The surface that the antibody covers on its target, the ICEBs1 excisionase from *Listeria*, combines the faces of several helices with nearby loops. It is rich in lysine and arginine, with small and greasy side chains set among the charges. The binder is an antibody Fv, one heavy-chain and one light-chain variable domain, and residues are numbered sequentially along each chain. All structures and binding effects described here were computed, and none was measured.

Target sequence: MKFLNAKEVAGLMGISVSGAYDIIRKLNAELVQKGYRVKSGKVNELYFKKVYGFTDLGEEEHHELRANA

Starting binder, heavy and light chains: VH: EVQLVESGPALVKPTQTLTLTCSFSGFSLSTGYIAISWIRQPPGKALEWLALIDILGDPDYITYSSSLKTRLTISKDTSKSQVVLTMTNMDPVDTATYYCARKLIGYDDDNDRLDLWGRGTLVTVSS VL: QPVLTQPPSASGTPGQRVTISCSGSSSNIGSNSVSWYQQVPGTAPKLLIYGNNNRPSGVPDRFSGSKSATSASLAISGLQSEDEADYYCAAEDDDYNDETVFGGGTKLTVL

In the starting model, heavy-chain CDR-H1 and CDR-H2 lay over the target's helices and the loop around S40. Heavy-chain Y33 packed against target Y21, R25, S40 and G41, P59 against A29, and Y61 against V38, while D54 hydrogen-bonded to S40. CDR-H3 brought I105 to S40 and G41, Y107 to A6, K7 and V17, and a run of aspartates close to N5, K7 and K42. On the light chain, N32 and D94 engaged target K39, and N97 packed on R37. This design was the first incumbent.

The first round combined heavy-chain P59->R/Y107->F with light-chain D94->N. The binder with these changes was predicted to bind the target less avidly than the incumbent, which was kept. P59 had touched target A29, Y107 had paired backbone to backbone with A6 and K7, and D94 had formed a salt bridge with K39. The variant's pose was not modelled reliably, so its contacts are unknown. Losing the negative charge opposite K39 may have contributed, but the three changes cannot be separated.

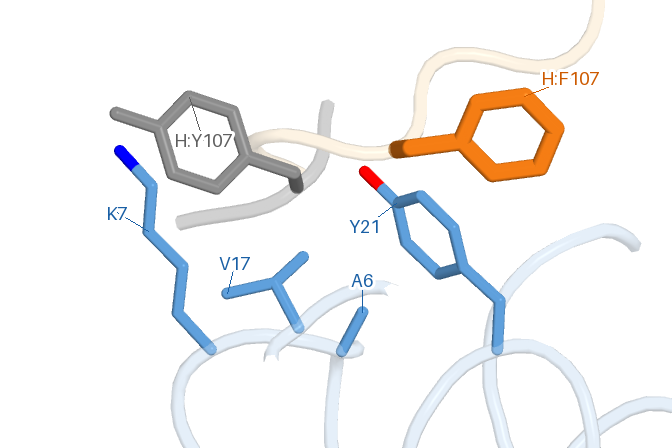
Heavy-chain Y107->F, with the old side chain in gray, the new one in orange and target residues A6, K7, V17 and Y21 in blue. Dashes in these pictures mark polar contacts in a single prediction; the text follows the consensus of the predictions, so the two can differ.

The next round carried heavy-chain D54->N/I105->T/D109->Y. Following these changes, predicted binding to the target was reduced, and the incumbent stood. D54 in CDR-H2 had bonded to target S40, I105 in CDR-H3 had packed on S40 and G41, and D109 had only grazed N5 and K42. No dependable pose emerged for the variant. Threonine is more polar than isoleucine, which perhaps suited that packing site less well.

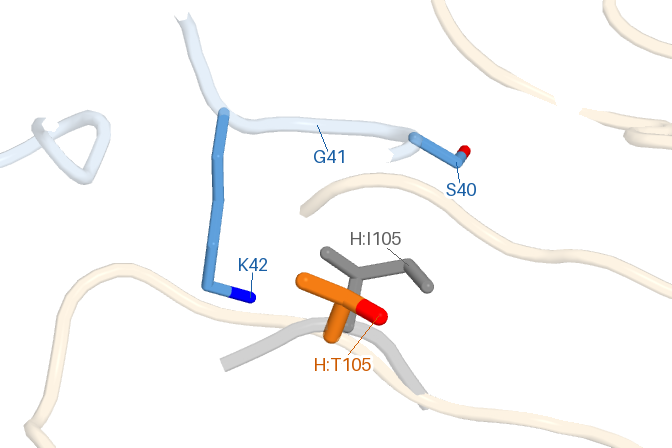
Heavy-chain I105->T, laid onto the earlier pose, near target residues S40, G41 and K42.

Heavy-chain Y33->P/I105->G/D108->I followed. Applied to the incumbent, the set was predicted to be detrimental to binding the target, and it was not carried forward. Y33 and I105 had both packed around target S40 and G41, while D108 had touched K7 and hydrogen-bonded to N5 through its backbone. The new contacts could not be placed with confidence. Proline and glycine offer less side chain than the residues they replaced, a plausible cause of lost packing.

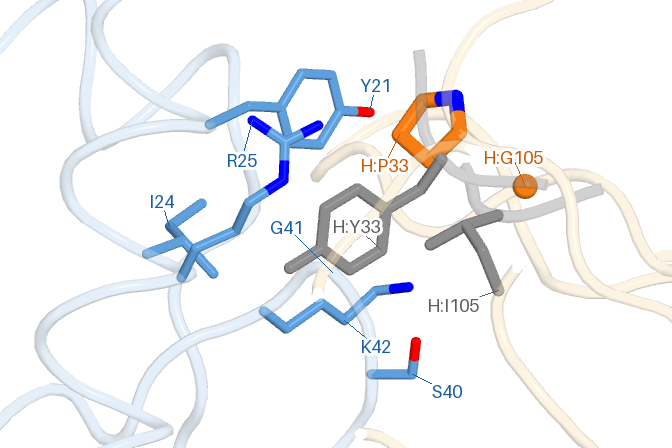
Heavy-chain Y33->P and I105->G, laid onto the earlier pose, with target residues Y21, I24, R25, S40, G41 and K42.

A single CDR-H3 change, heavy-chain D110->Y, came next. Against the incumbent, it likely lost on predicted binding, so the starting design remained in place. D110 had sat against target K42; where tyrosine would settle was unclear from the model. The change removed a negative charge beside a lysine, which may explain the result.

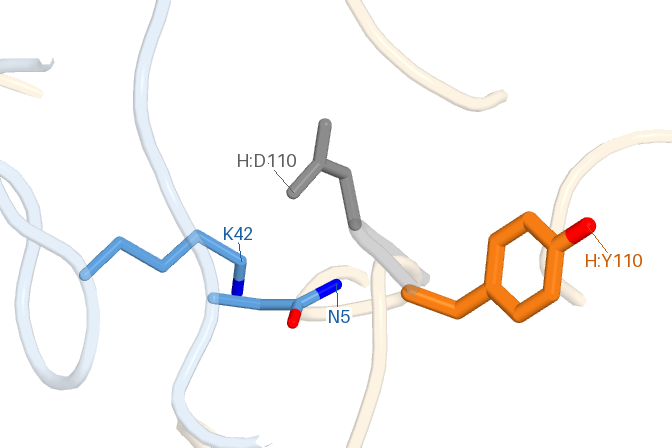
Heavy-chain D110->Y, laid onto the earlier pose, beside target residues N5 and K42.

Heavy-chain Y33->V then tested the CDR-H1 position alone. The binder with this change was expected to bind the target less avidly than the incumbent, which was retained. Tyrosine had packed on target Y21, R25, S40 and G41, and the valine model gave no trustworthy contacts. Valine is smaller and has no aromatic ring, so it probably covered less of this mixed surface.

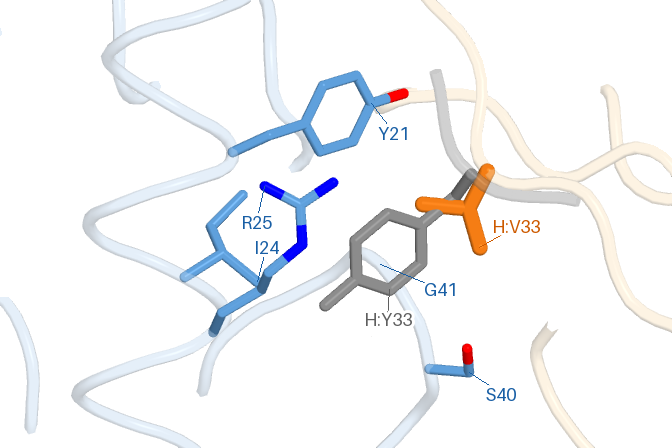
Heavy-chain Y33->V, laid onto the earlier pose, facing target residues Y21, I24, R25, S40 and G41.

In the following round, heavy-chain D108->V was tried by itself. Following the change, binding to the target was predicted to be reduced, and the incumbent was unchanged. D108 had packed on target K7 while its backbone bonded to N5. The variant's own contacts were uncertain. Valine cannot offer K7 a negative charge, the likeliest chemical reason for the loss.

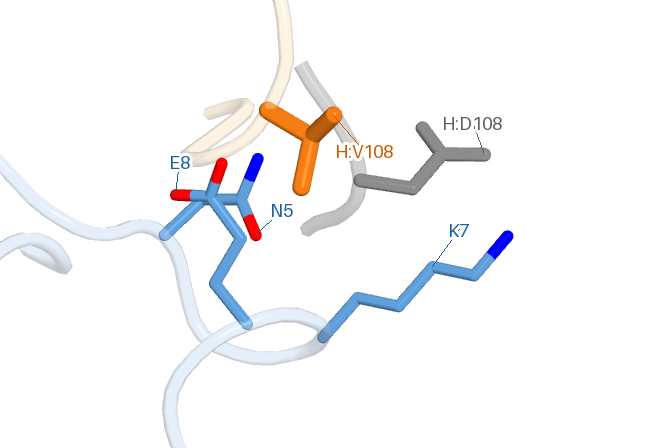
Heavy-chain D108->V, laid onto the earlier pose, with target residues N5, K7 and E8.

Another combined round joined heavy-chain Y33->L/D109->S to light-chain D94->E. Applied to the incumbent, these changes were predicted to be detrimental to binding the target, and they were set aside. Y33 had been a broad contact on target Y21, R25, S40 and G41, D109 a marginal one, and D94 the partner of K39. The new arrangement was not resolved. Leucine, like valine, lacks the aromatic ring, though the shared loss cannot be pinned on it.

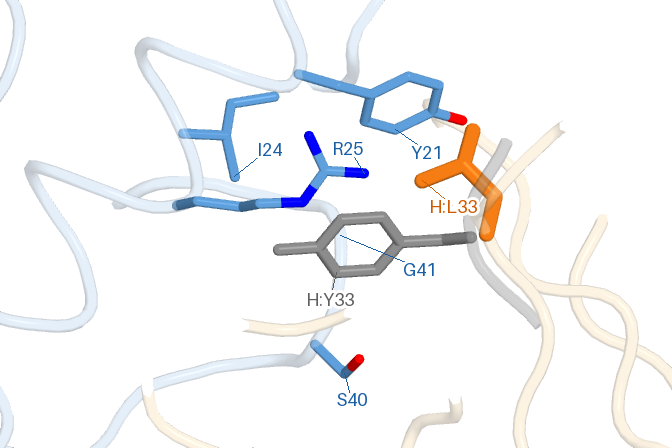
Heavy-chain Y33->L, laid onto the earlier pose, with target residues Y21, I24, R25, S40 and G41.

Heavy-chain D109->K reversed a charge in CDR-H3. Against the incumbent, it likely lost on predicted binding, and the starting design was kept. The aspartate had made only slight contact with target N5 and K42, and the lysine had no reliably modelled position. A positive side chain near K42 and K7 would be expected to meet repulsion.

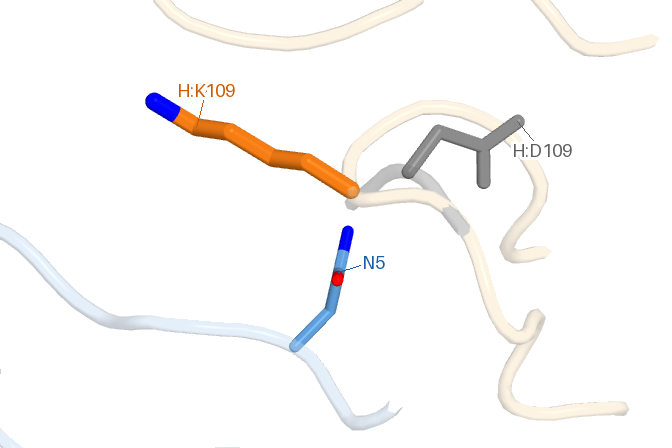
Heavy-chain D109->K near target residue N5.

Next came heavy-chain Y61->L with light-chain D94->E/D98->F. The binder with these changes was predicted to bind the target far more avidly than the incumbent, and it took that place. Heavy-chain Y61 had packed on target V38 and bonded to its backbone; L61 packed on R25 and N28 instead. Light-chain E94 gave up the salt bridge to K39 and kept only a light touch on R37, and heavy-chain Y33 lost its packing on S40. Light-chain F98, where D98 had made little contact, packed on F3, R37, V38 and K39. That new aromatic contact may have outweighed the losses, although this round did not isolate it.

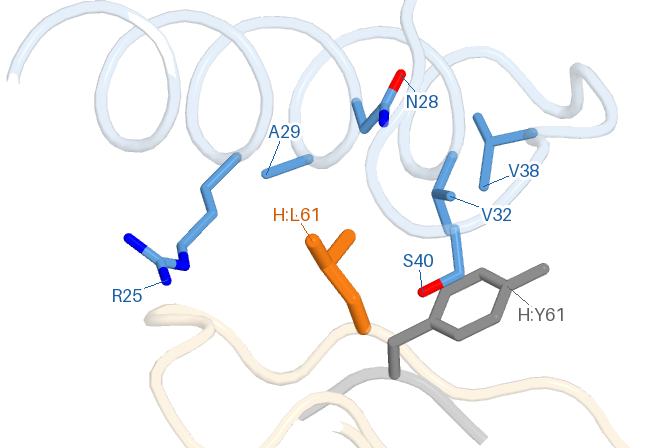
Heavy-chain Y61->L among target residues R25, N28, A29, V32, V38 and S40.

On this new incumbent, heavy-chain D54->A/D108->W was combined with light-chain N97->E. Following these changes, predicted binding was strongly reduced, and the incumbent held. The old side chains had bonded to target S40, packed on K7 and packed on R37, respectively; the new ones had no dependable pose. Alanine cannot replace the side-chain hydrogen bond of D54, one possible contributor among three.

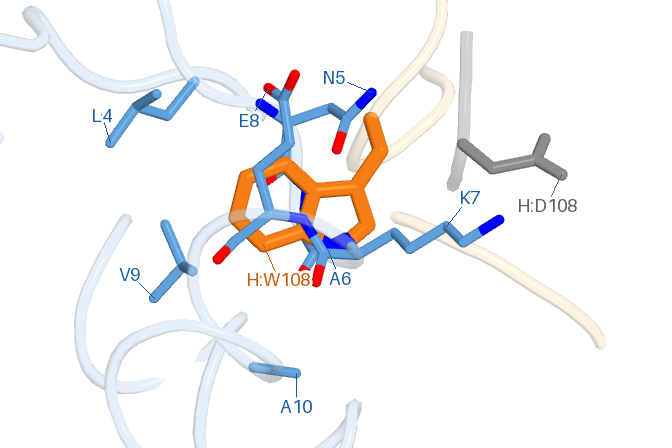
Heavy-chain D108->W, laid onto the earlier pose, with target residues L4, N5, A6, K7, E8, V9 and A10.

Heavy-chain P59->V returned to CDR-H2. Applied to the incumbent, it was predicted to be beneficial for binding the target, and it was carried forward. The contact moved from target A29 to V32 and Q33. Elsewhere on the heavy chain, the backbone of G32 bonded to R25, D54 packed on S40 and L56 on N28, while L61 left R25 and N28. Valine is a greasy side chain that suits V32, which fits the modest size of the change.

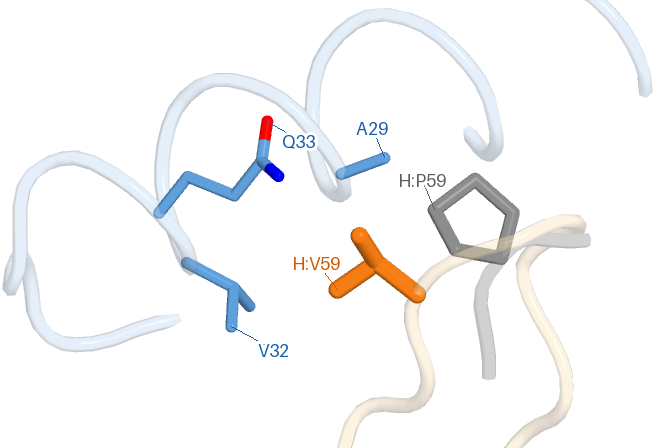
Heavy-chain P59->V beside target residues A29, V32 and Q33.

Heavy-chain L61->F then enlarged a neighbouring side chain. Against the incumbent, it likely lost on predicted binding by a wide margin, and leucine was kept. L61 now packed on target V32, V38 and S40; phenylalanine kept V38 and S40 but not V32. D54 lost its packing on S40, and L56 its contacts with N28 and A29, while Y107 gained Y21. The bulkier ring may have fitted this site poorly.

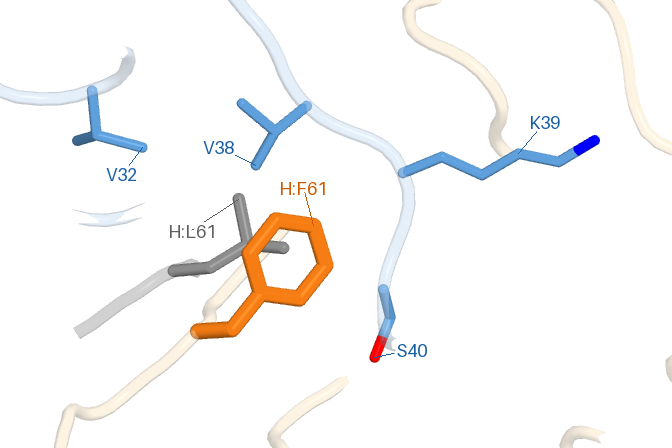
Heavy-chain L61->F with target residues V32, V38, K39 and S40.

Heavy-chain D54->E/Y107->F was next paired with light-chain N97->S. The binder with these changes was expected to bind the target less avidly than the incumbent, which stayed. E54 kept the bond to target S40 but not the packing, and S97 gained a bond to R37. F107 packed on V17 and Y21 but lost the backbone bonds to A6, K7 and Y21. Y33 exchanged packing on R25 and G41 for a bond to the backbone of S18, I55 replaced G32 as the backbone partner of R25, and I105 reached Y21. The lost backbone bonds at 107 could account for the result, but the round does not isolate them.

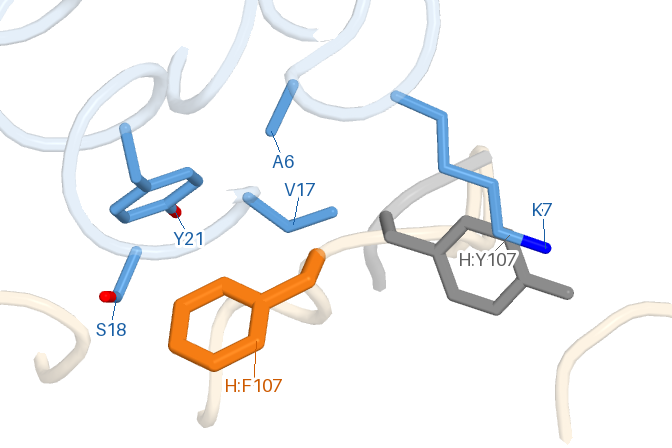
Heavy-chain Y107->F with target residues A6, K7, V17, S18 and Y21.

Heavy-chain G106->L altered the glycine between I105 and Y107. Following the change, predicted binding to the target was strongly reduced, and G106 was retained. Glycine had barely met target Y21 and K42, and leucine made no lasting contact at all. Y33 also lost its packing on R25 and G41. A greasy side chain probably gained nothing beside a charged lysine.

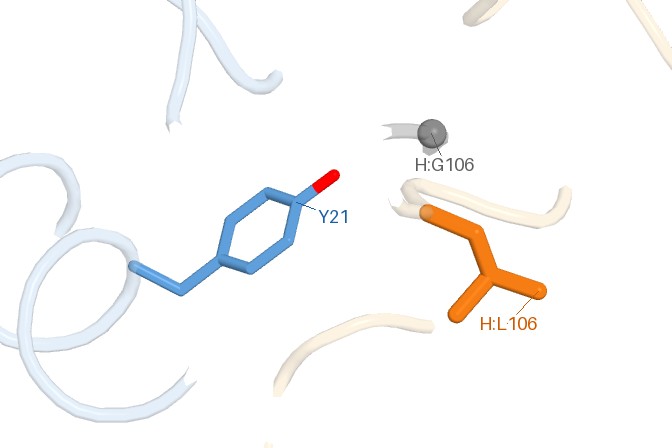
Heavy-chain G106->L near target residue Y21.

Heavy-chain L61->I made a subtler swap in CDR-H2. Applied to the incumbent, it was predicted to be detrimental to binding the target, and leucine stayed again. Isoleucine kept target V32, V38 and S40 and added N28, so its own contacts do not explain the loss. D54 and L56 lost packing nearby, however, and heavy-chain K69 came close to R37, where like charges may have repelled.

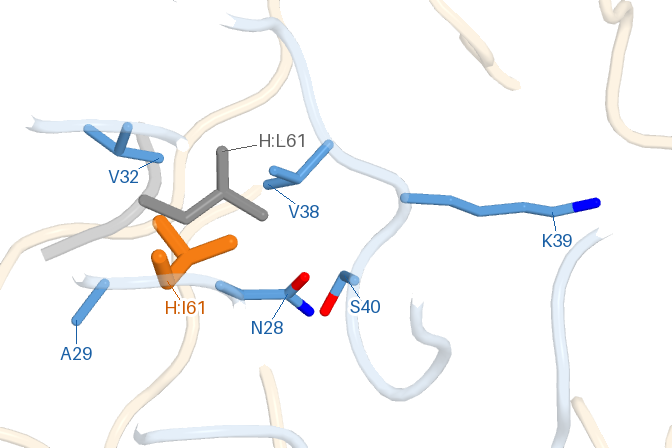
Heavy-chain L61->I among target residues N28, A29, V32, V38, K39 and S40.

Heavy-chain G106->D revisited the CDR-H3 glycine. Against the incumbent, it likely won on predicted binding, and it became the new incumbent. The backbone of D106 hydrogen-bonded to target K42, and Y107 gained packing on Y21, I24 and R25. Y33 lost G41, D54 its packing on S40, and L56 its packing on R25. An acidic side chain near K42 is a better match of charge than leucine, though the modelled bond came from the backbone.

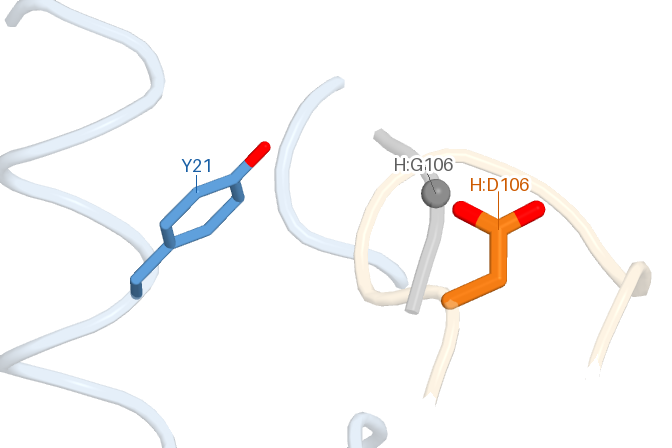
Heavy-chain G106->D near target residue Y21.

Light-chain F98->G examined the CDR-L3 phenylalanine on its own. The binder with this change was predicted to bind the target far less avidly than the incumbent, which was kept. F98 had packed on target F3, V38 and K39, and glycine held no steady contact. E94 regained a salt bridge with K39, which evidently did not compensate in the prediction. The loss of a large aromatic surface is the likely reason.

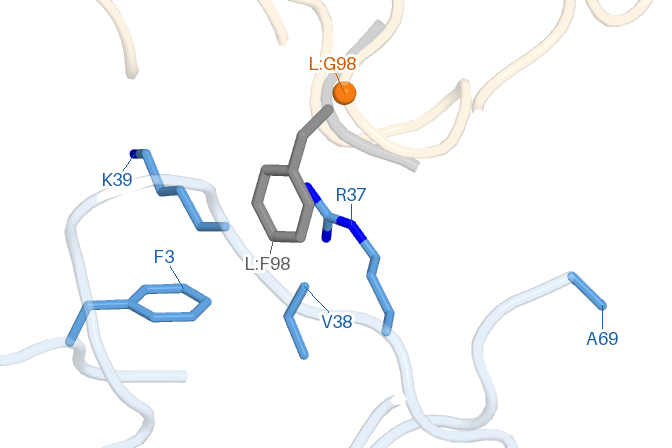
Light-chain F98->G with target residues F3, R37, V38, K39 and A69.

The best design was therefore the incumbent carrying heavy-chain P59->V/Y61->L/G106->D and light-chain D94->E/D98->F, predicted to bind far more avidly than the starting binder.

Best binder, heavy and light chains: VH: EVQLVESGPALVKPTQTLTLTCSFSGFSLSTGYIAISWIRQPPGKALEWLALIDILGDVDLITYSSSLKTRLTISKDTSKSQVVLTMTNMDPVDTATYYCARKLIDYDDDNDRLDLWGRGTLVTVSS VL: QPVLTQPPSASGTPGQRVTISCSGSSSNIGSNSVSWYQQVPGTAPKLLIYGNNNRPSGVPDRFSGSKSATSASLAISGLQSEDEADYYCAAEDEDYNFETVFGGGTKLTVL

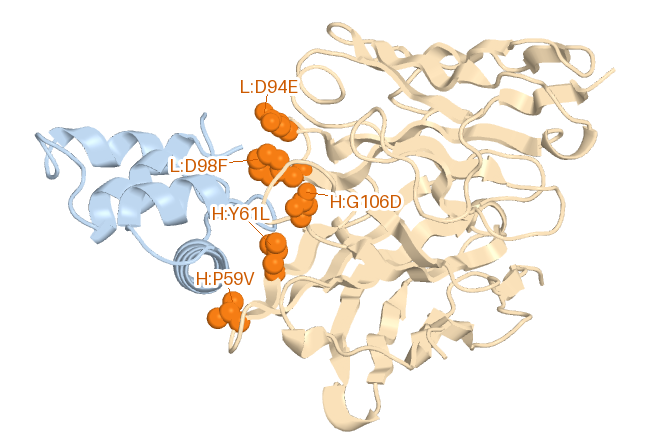
The whole complex, with the target in pale blue, the binder in pale orange and the side chains that differ from the start as orange spheres.

The predictions favor a binder that matches this target's mixture of greasy and positively charged surface. At light-chain 98 they favor a large aromatic side chain against target F3, V38 and K39; its removal alone was costly. In CDR-H2, a compact greasy residue is favored at heavy-chain 59, near A29, V32 and Q33, and leucine at 61, where phenylalanine and isoleucine both fared worse. Position 54 should keep a side chain able to bond to S40, and aspartate remains the safest choice, though its replacements were tried only in combinations.

In CDR-H3, acidic residues suit the neighbourhood of K7 and K42. Aspartate was favored over glycine and leucine at 106, and single changes at 108, 109 and 110 that removed or reversed the charge all fared worse. I105 and Y107 are best left alone, with the caution that their replacements always came with other changes. Y33 also resisted replacement in the starting design, yet it has no listed contact in the best model, so its present role is uncertain. Light-chain N32, bonded to K39, was never varied, and light-chain 94 remains unresolved. Above all, the predictions advise against adding positive charge near the target's lysines and arginines, or trading the aromatic at light-chain 98 for a small residue.